# A minibinder against the MmcB family DNA repair protein of Romboutsia timonensis

A tyrosine on a strand of this target lay against a cluster of hydrophobic side chains from the starting minibinder's central helix. Nearby, the binder's N-terminal strand paired with a target strand, while its C-terminal helix reached a helix of the target.

Target sequence: MNKCFISDIEYSHNNYRFDVIGVNLEENKIIILETKVSLNDYKKDNKKDNYIECCNELYIITNDYSVKLESEKNRNITGIIYYDTLRNSINVYKNDITNNNVKLNKDEVVKKIYNKYWNKIHKI

Starting binder: NPSYSFKVGPSGFKSFLKEALENPEENEESVLAAAAVAVIFKKILKRKDDDDDDDDDDDEKEERKELRELAEAGIDFLEELALLAA

The predicted pose of the binder on its target:
Amino acid sequence: MNKCFISDIEYSHNNYRFDVIGVNLEENKIIILETKVSLNDYKKDNKKDNYIECCNELYIITNDYSVKLESEKNRNITGIIYYDTLRNSINVYKNDITNNNVKLNKDEVVKKIYNKYWNKIHKI
Amino acid sequence: NPSYSFKVGPSGFKSFLKEALENPEENEESVLAAAAVAVIFKKILKRKDDDDDDDDDDDEKEERKELRELAEAGIDFLEELALLAA
Repeated sequence: MNKCFISDIEYSHNNYRFDVIGVNLEENKIIILETKVSLNDYKKDNKKDNYIECCNELYIITNDYSVKLESEKNRNITGIIYYDTLRNSINVYKNDITNNNVKLNKDEVVKKIYNKYWNKIHKI
Repeated sequence: NPSYSFKVGPSGFKSFLKEALENPEENEESVLAAAAVAVIFKKILKRKDDDDDDDDDDDEKEERKELRELAEAGIDFLEELALLAA
């Protein structure tokens, strides 16, 4: 079992809540995914800068083409995961943008994820 | 042009996840795909649940069932990966 990636949904860290967090153990990087389903939702999110400092790579998940276009303009976003309803497909657009100054501790994130699943199995 | 893409139909997505479990060295793409499906379809389902369900026809009910199955498959995949990594 050479699993090099661990993830969680609705992860909380201090005052931040992330839709998805992942840790690539081999590349030693934190990935965050945030879902924005309308342009209003995207533009009103005042915490985007806080997400950027918490991860090496940030992706926006959307089914709204306007959100895809707007998020492509942001040079702090690594990629976009676009659900194309016409083709019924998930499309990932990734660039080379990374943040090398991450404020989250990778070992703490991994431990929190493992503890969550261990507690779930043991009904704690 | 996307860096990669995949179909979201029930058989296509479940086959993608099954192949990802058999090839653990390429986990990042499968994790991103599973998470995206789980999260976005849960949000679509939440919006549909806020509507008046008494007016839904059989096609709308079947669509919700398919979306729920896809979201659950994505969540189950992520949980299975987390357990294997432990």

That tyrosine was target Y83. Below, target residues are marked as such, and all others belong to the binder. The structures and outcomes were predicted by a structural model and, though plausible, remain unverified.

## The helices and the paired strand

The first variant, I40S+A85G, changed both helices. I40 had rested against target I61, T62, N63 and Y83, while A85 had touched target Y114 and hydrogen-bonded to it through the backbone. The pair was predicted to be harmful. No reliable pose emerged, so lost packing and a helix loosened by glycine were only possible explanations.

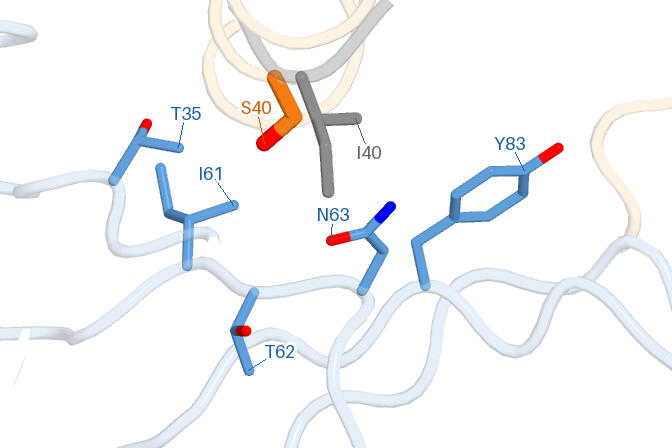
I40S beside target T35, I61, T62, N63 and Y83, with the old side chain gray, the new one orange and target residues blue. Dashes in these pictures mark polar contacts in a single prediction; a bond that most other predictions lack is treated as absent in the text.

S3N+V31L altered a strand serine bonded to the backbones of target V92 and K94, and a central-helix valine touching target F5. This too was predicted to be harmful. The binder could not be placed with confidence, and neither mutation could be singled out.

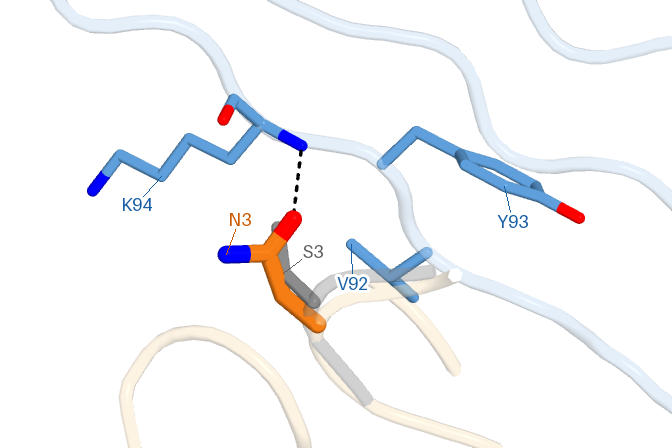
S3N beside target V92, Y93 and K94.

P24G replaced a loop proline that grazed target N2 and K3. It was predicted to be harmless but brought no gain, leaving the starting design as the current lead. Glycine still brushed target N2, suggesting a peripheral position.

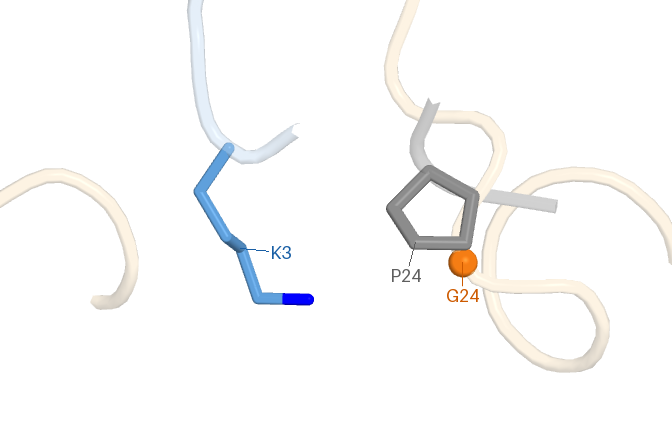
P24G near target K3.

In S5E+A86G, the strand serine had lain against target N91 and the terminal alanine against target Y114. The predicted effect was neutral, and the pair was not kept. E5 leaned on target S89 and G86 only skimmed target Y114, while gains and losses elsewhere may have balanced.

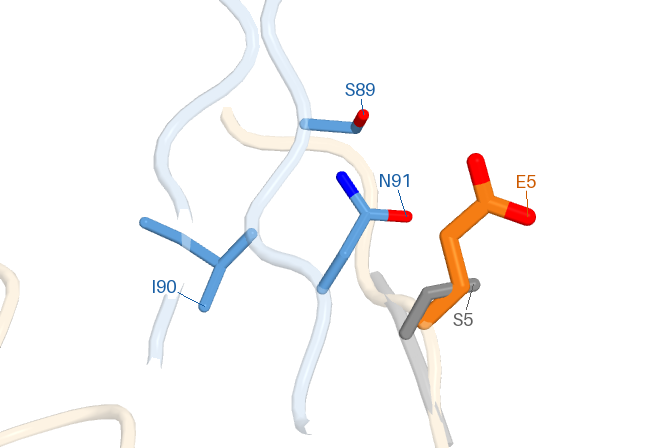
S5E with target S89, I90 and N91.

## The central helix on the target sheet

K7Q+I40M+L83Y revisited I40 in its site beside target I61 and Y83. Strand residue K7 had bonded to the backbone of target R87, and L83 in the C-terminal helix had touched target I121. Predicted to be harmless, the set left the current lead unchanged. Q7 lost the bond and Y83 of the binder found no lasting partner, but M40 kept the isoleucine's neighbors and added target T35. That site apparently accepted another sizable hydrophobic residue.

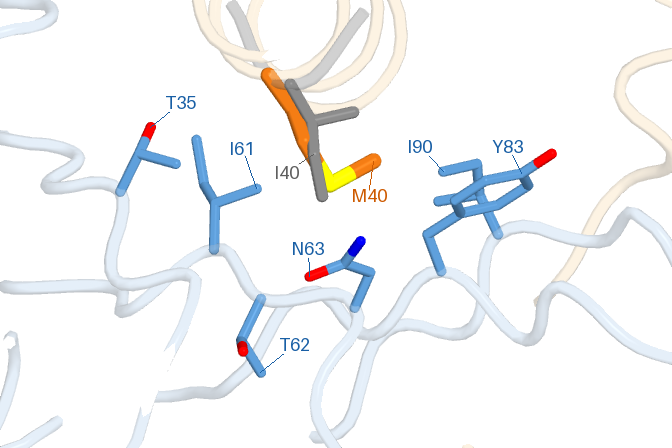
I40M among target T35, I61, T62, N63, Y83 and I90.

F41K exchanged a central-helix ring that lay against target Y83, and was predicted to be harmful. Lysine still touched the tyrosine and even hydrogen-bonded to it. The bond probably did not repay the loss of aromatic packing and the cost of partly shielding a charge from water.

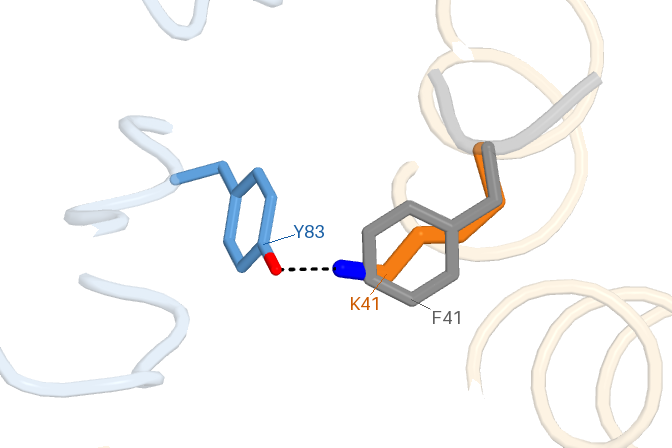
F41K against target Y83.

A36K lengthened a small side chain seated on target I61 and I81. It was predicted to be severely harmful. No dependable pose remained, most likely because a long, charged residue could not fit where the helix approached the hydrophobic sheet so closely.

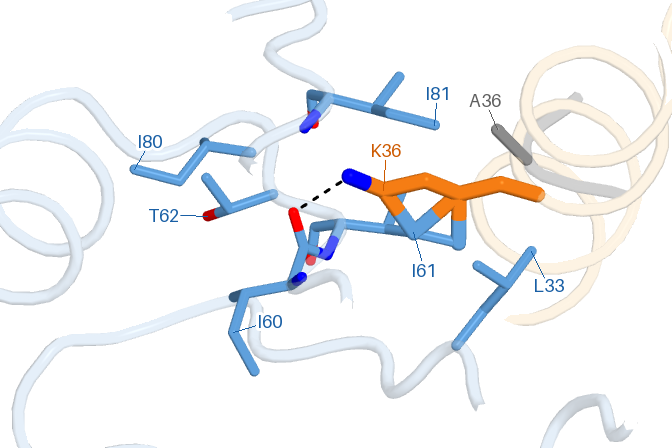
A36K among target L33, I60, I61, T62, I80 and I81.

## The strand and the C-terminal helix

Y4L changed a strand residue that met target V92 through both backbone pairing and packing. The mutation was predicted to be helpful and gave the new current lead. Leucine preserved both interactions, while S3 gained a bond to the backbone of target V92 in place of one to target K94, and S5 bonded to target N91. The strand may have settled more comfortably.

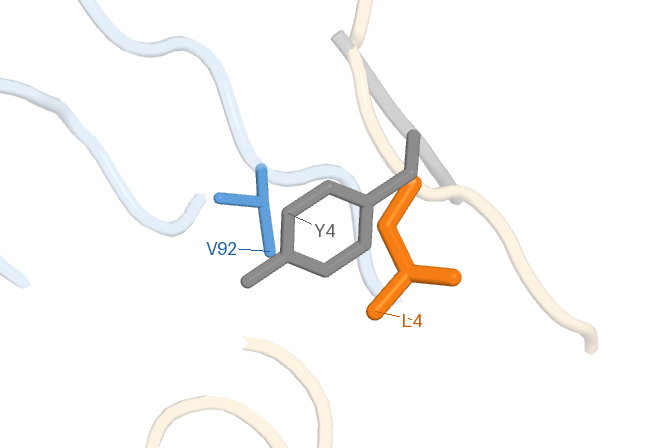
Y4L beside target V92.

L78F enlarged a C-terminal helix residue resting on target I9. The change was predicted to be harmful and was dropped. The ring reached target S7, D8, I9 and Y117, but L32 lost target F5 and V39 lost target I9. Its wider reach may have come at the central helix's expense in this background.

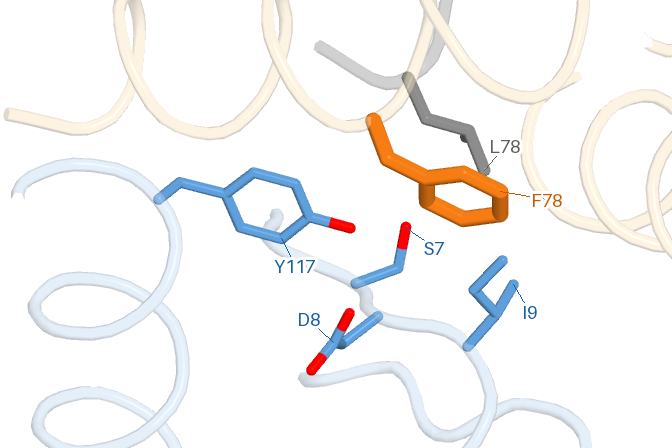
L78F with target S7, D8, I9 and Y117.

Before S5T+F6V+E25V, S5 had bonded to target N91, F6 had paired with and lain against target I90, and loop residue E25 had grazed target N2. Together the mutations were predicted to be helpful, and all were carried forward. T5 and V6 kept the hydrogen bonds, though V6 gave up the packing. V25 met target C4, and E29 reached target V92. Strand-favoring, beta-branched residues or the new loop contact could have accounted for the gain.

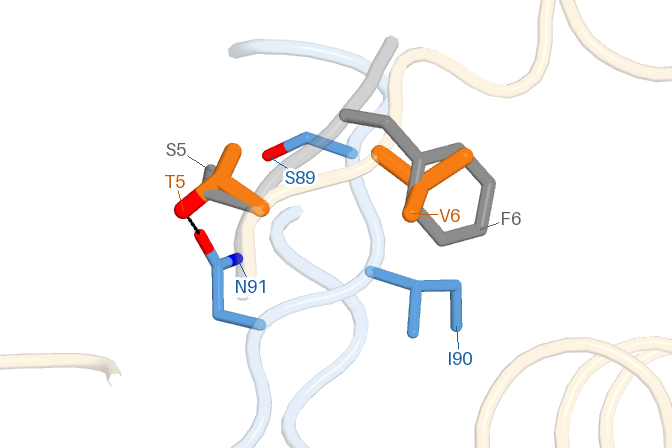
F6V and S5T alongside target S89, I90 and N91.

A85D put a charge near the helix end, where alanine had touched target K3 and Y114. It was predicted to be harmless, without earning a place in the current lead. Aspartate formed a salt bridge with target K3 and kept the backbone bond to target Y114. Lost packing on that ring, and between E29 and target V92, perhaps offset the bridge.

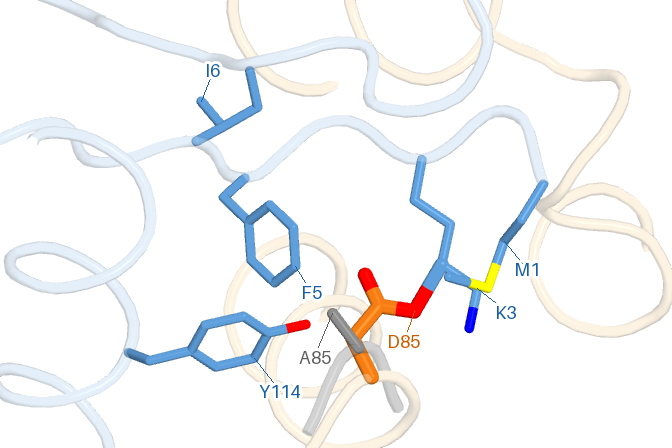
A85D near target M1, K3, F5, I6 and Y114.

## The loop after the strand and the helix faces

V8M+A82Q involved a loop valine against target Y83, N88 and I90, and a C-terminal helix alanine against target I6 and Y117. Predicted to be helpful, the variant became the current lead. M8 kept its backbone pairing with target N88 and extended to target S89, while Q82 bonded to the backbone of target S7 and stayed on target Y117. Either longer side chain might have contributed, despite losses that included the salt bridge from K42 to target E10.

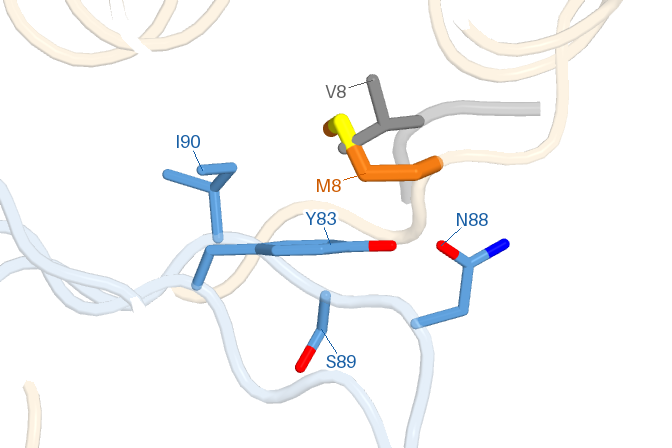
V8M with target Y83, N88, S89 and I90.

G9T+A35L changed a loop glycine that brushed target N88 and a central-helix alanine on target V20. This pair was also predicted to be helpful and was retained. Both positions kept the same partners, but K7 and M8 gained interactions with target N88, and the V25 backbone bonded to target N24. Leucine may have filled space better, or threonine may have steadied the loop.

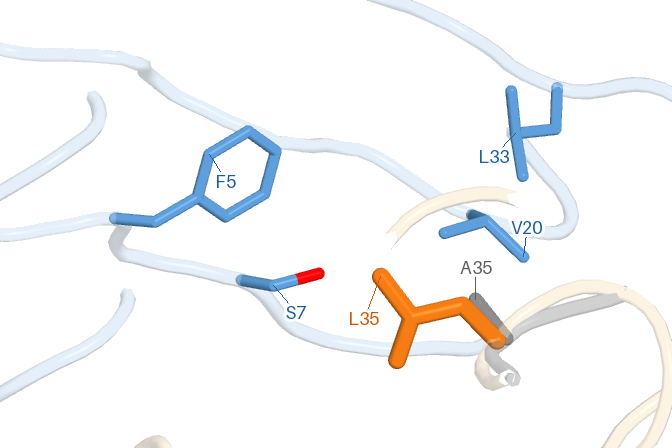
A35L among target F5, S7, V20 and L33.

L78F was then tried on this background, where leucine touched target S7 and I9. Here it was predicted to be harmless, though it was not adopted. The ring found the same partners as before, this time without costing central-helix contacts, which may explain the milder result. E79 gained a salt bridge to target K120, while Q82 lost a bond to target D8.

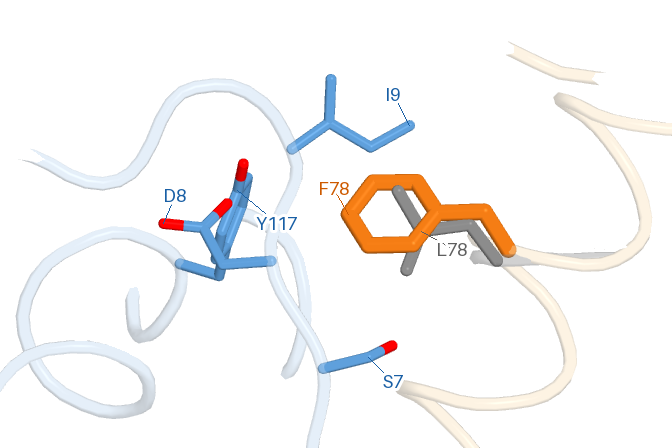
L78F beside target S7, D8, I9 and Y117.

A86G trimmed the terminal residue, by then in only faint contact with target Y114 and Y117. No real change was predicted, and alanine stayed. Glycine still grazed target Y114, so the methyl group had probably contributed little.

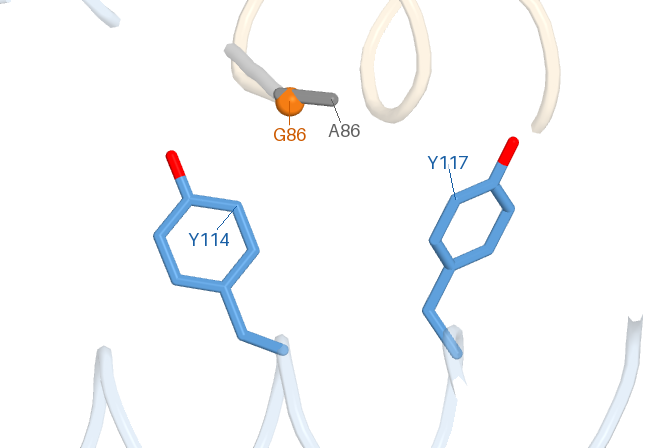
A86G near target Y114 and Y117.

K48M+A73D changed one position in each helix, neither in sustained contact with the target. The prediction was again neutral, and the current lead stood. Both replacements also stayed clear of the interface, which likely explained the tolerance.

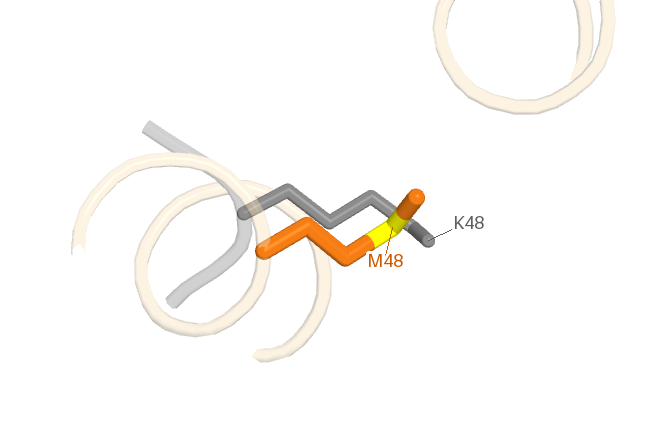
K48M, with no target residue near enough to draw.

E29K+A33K placed lysines on successive turns of the central helix. E29 had rested on target V92, and A33 had lightly touched target I81, I90 and V92. The variant was predicted to be very harmful and was discarded. The model gave no trustworthy pose. Crowding a charge against hydrophobic residues at position 33 would echo A36K, but the charge reversal at 29 could also have mattered.

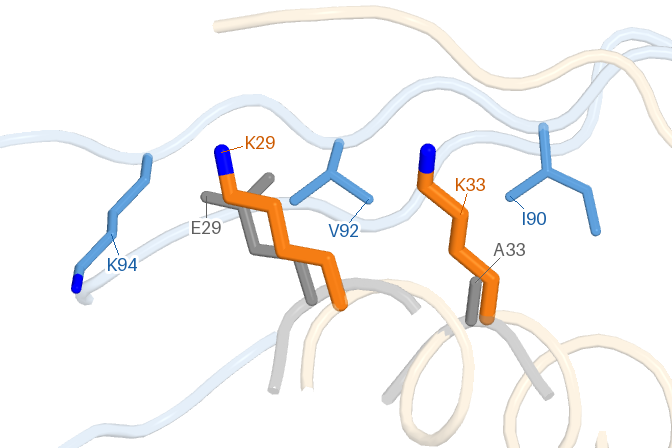
A33K and E29K beside target I90, V92 and K94.

## The whole interface

The best design carried Y4L+S5T+F6V+V8M+G9T+E25V+A35L+A82Q. It was predicted to be far better than the start, with a confidently modelled interface.

Final binder: NPSLTVKMTPSGFKSFLKEALENPVENEESVLAALAVAVIFKKILKRKDDDDDDDDDDDEKEERKELRELAEAGIDFLEELQLLAA

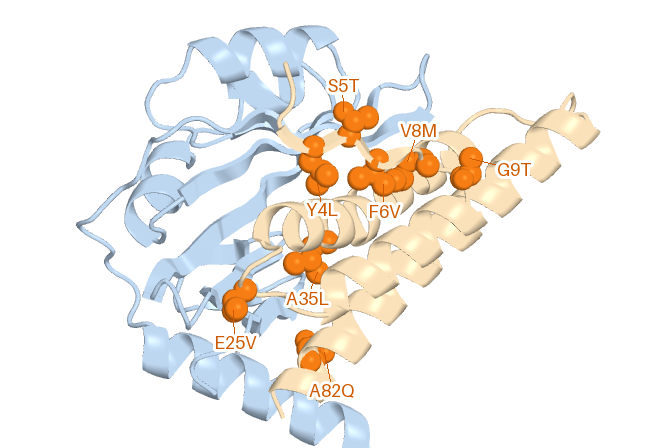
The final complex, with the target pale blue, the binder pale orange and side chains that differ from the start as orange spheres.

The predictions favored a strand paired with target I90 and V92, with leucine over tyrosine at position 4, the only gain traced to a single mutation. T5, V6, M8, T9, V25, L35 and Q82 were favored as parts of combinations.

On the target sheet, they favored a hydrophobic helix face: L32, L35 and V39, a small residue at 36, isoleucine or methionine at 40, and phenylalanine at 41 against target Y83. Salt bridges bordered this face, from E28 to target K29 and K94 and from K43 to target D19, although neither position was varied. In the C-terminal helix, leucine sufficed at 78, and Q82 offered hydrogen bonds to target S7, D8 and K120.

The changes to avoid were lysine at 36, the lysine pair at 29 and 33 and, less severely, lysine at 41 and the combinations I40S+A85G and S3N+V31L. Added contacts alone were a poor guide, since neither a larger ring at 78 nor a salt bridge from 85 improved the prediction.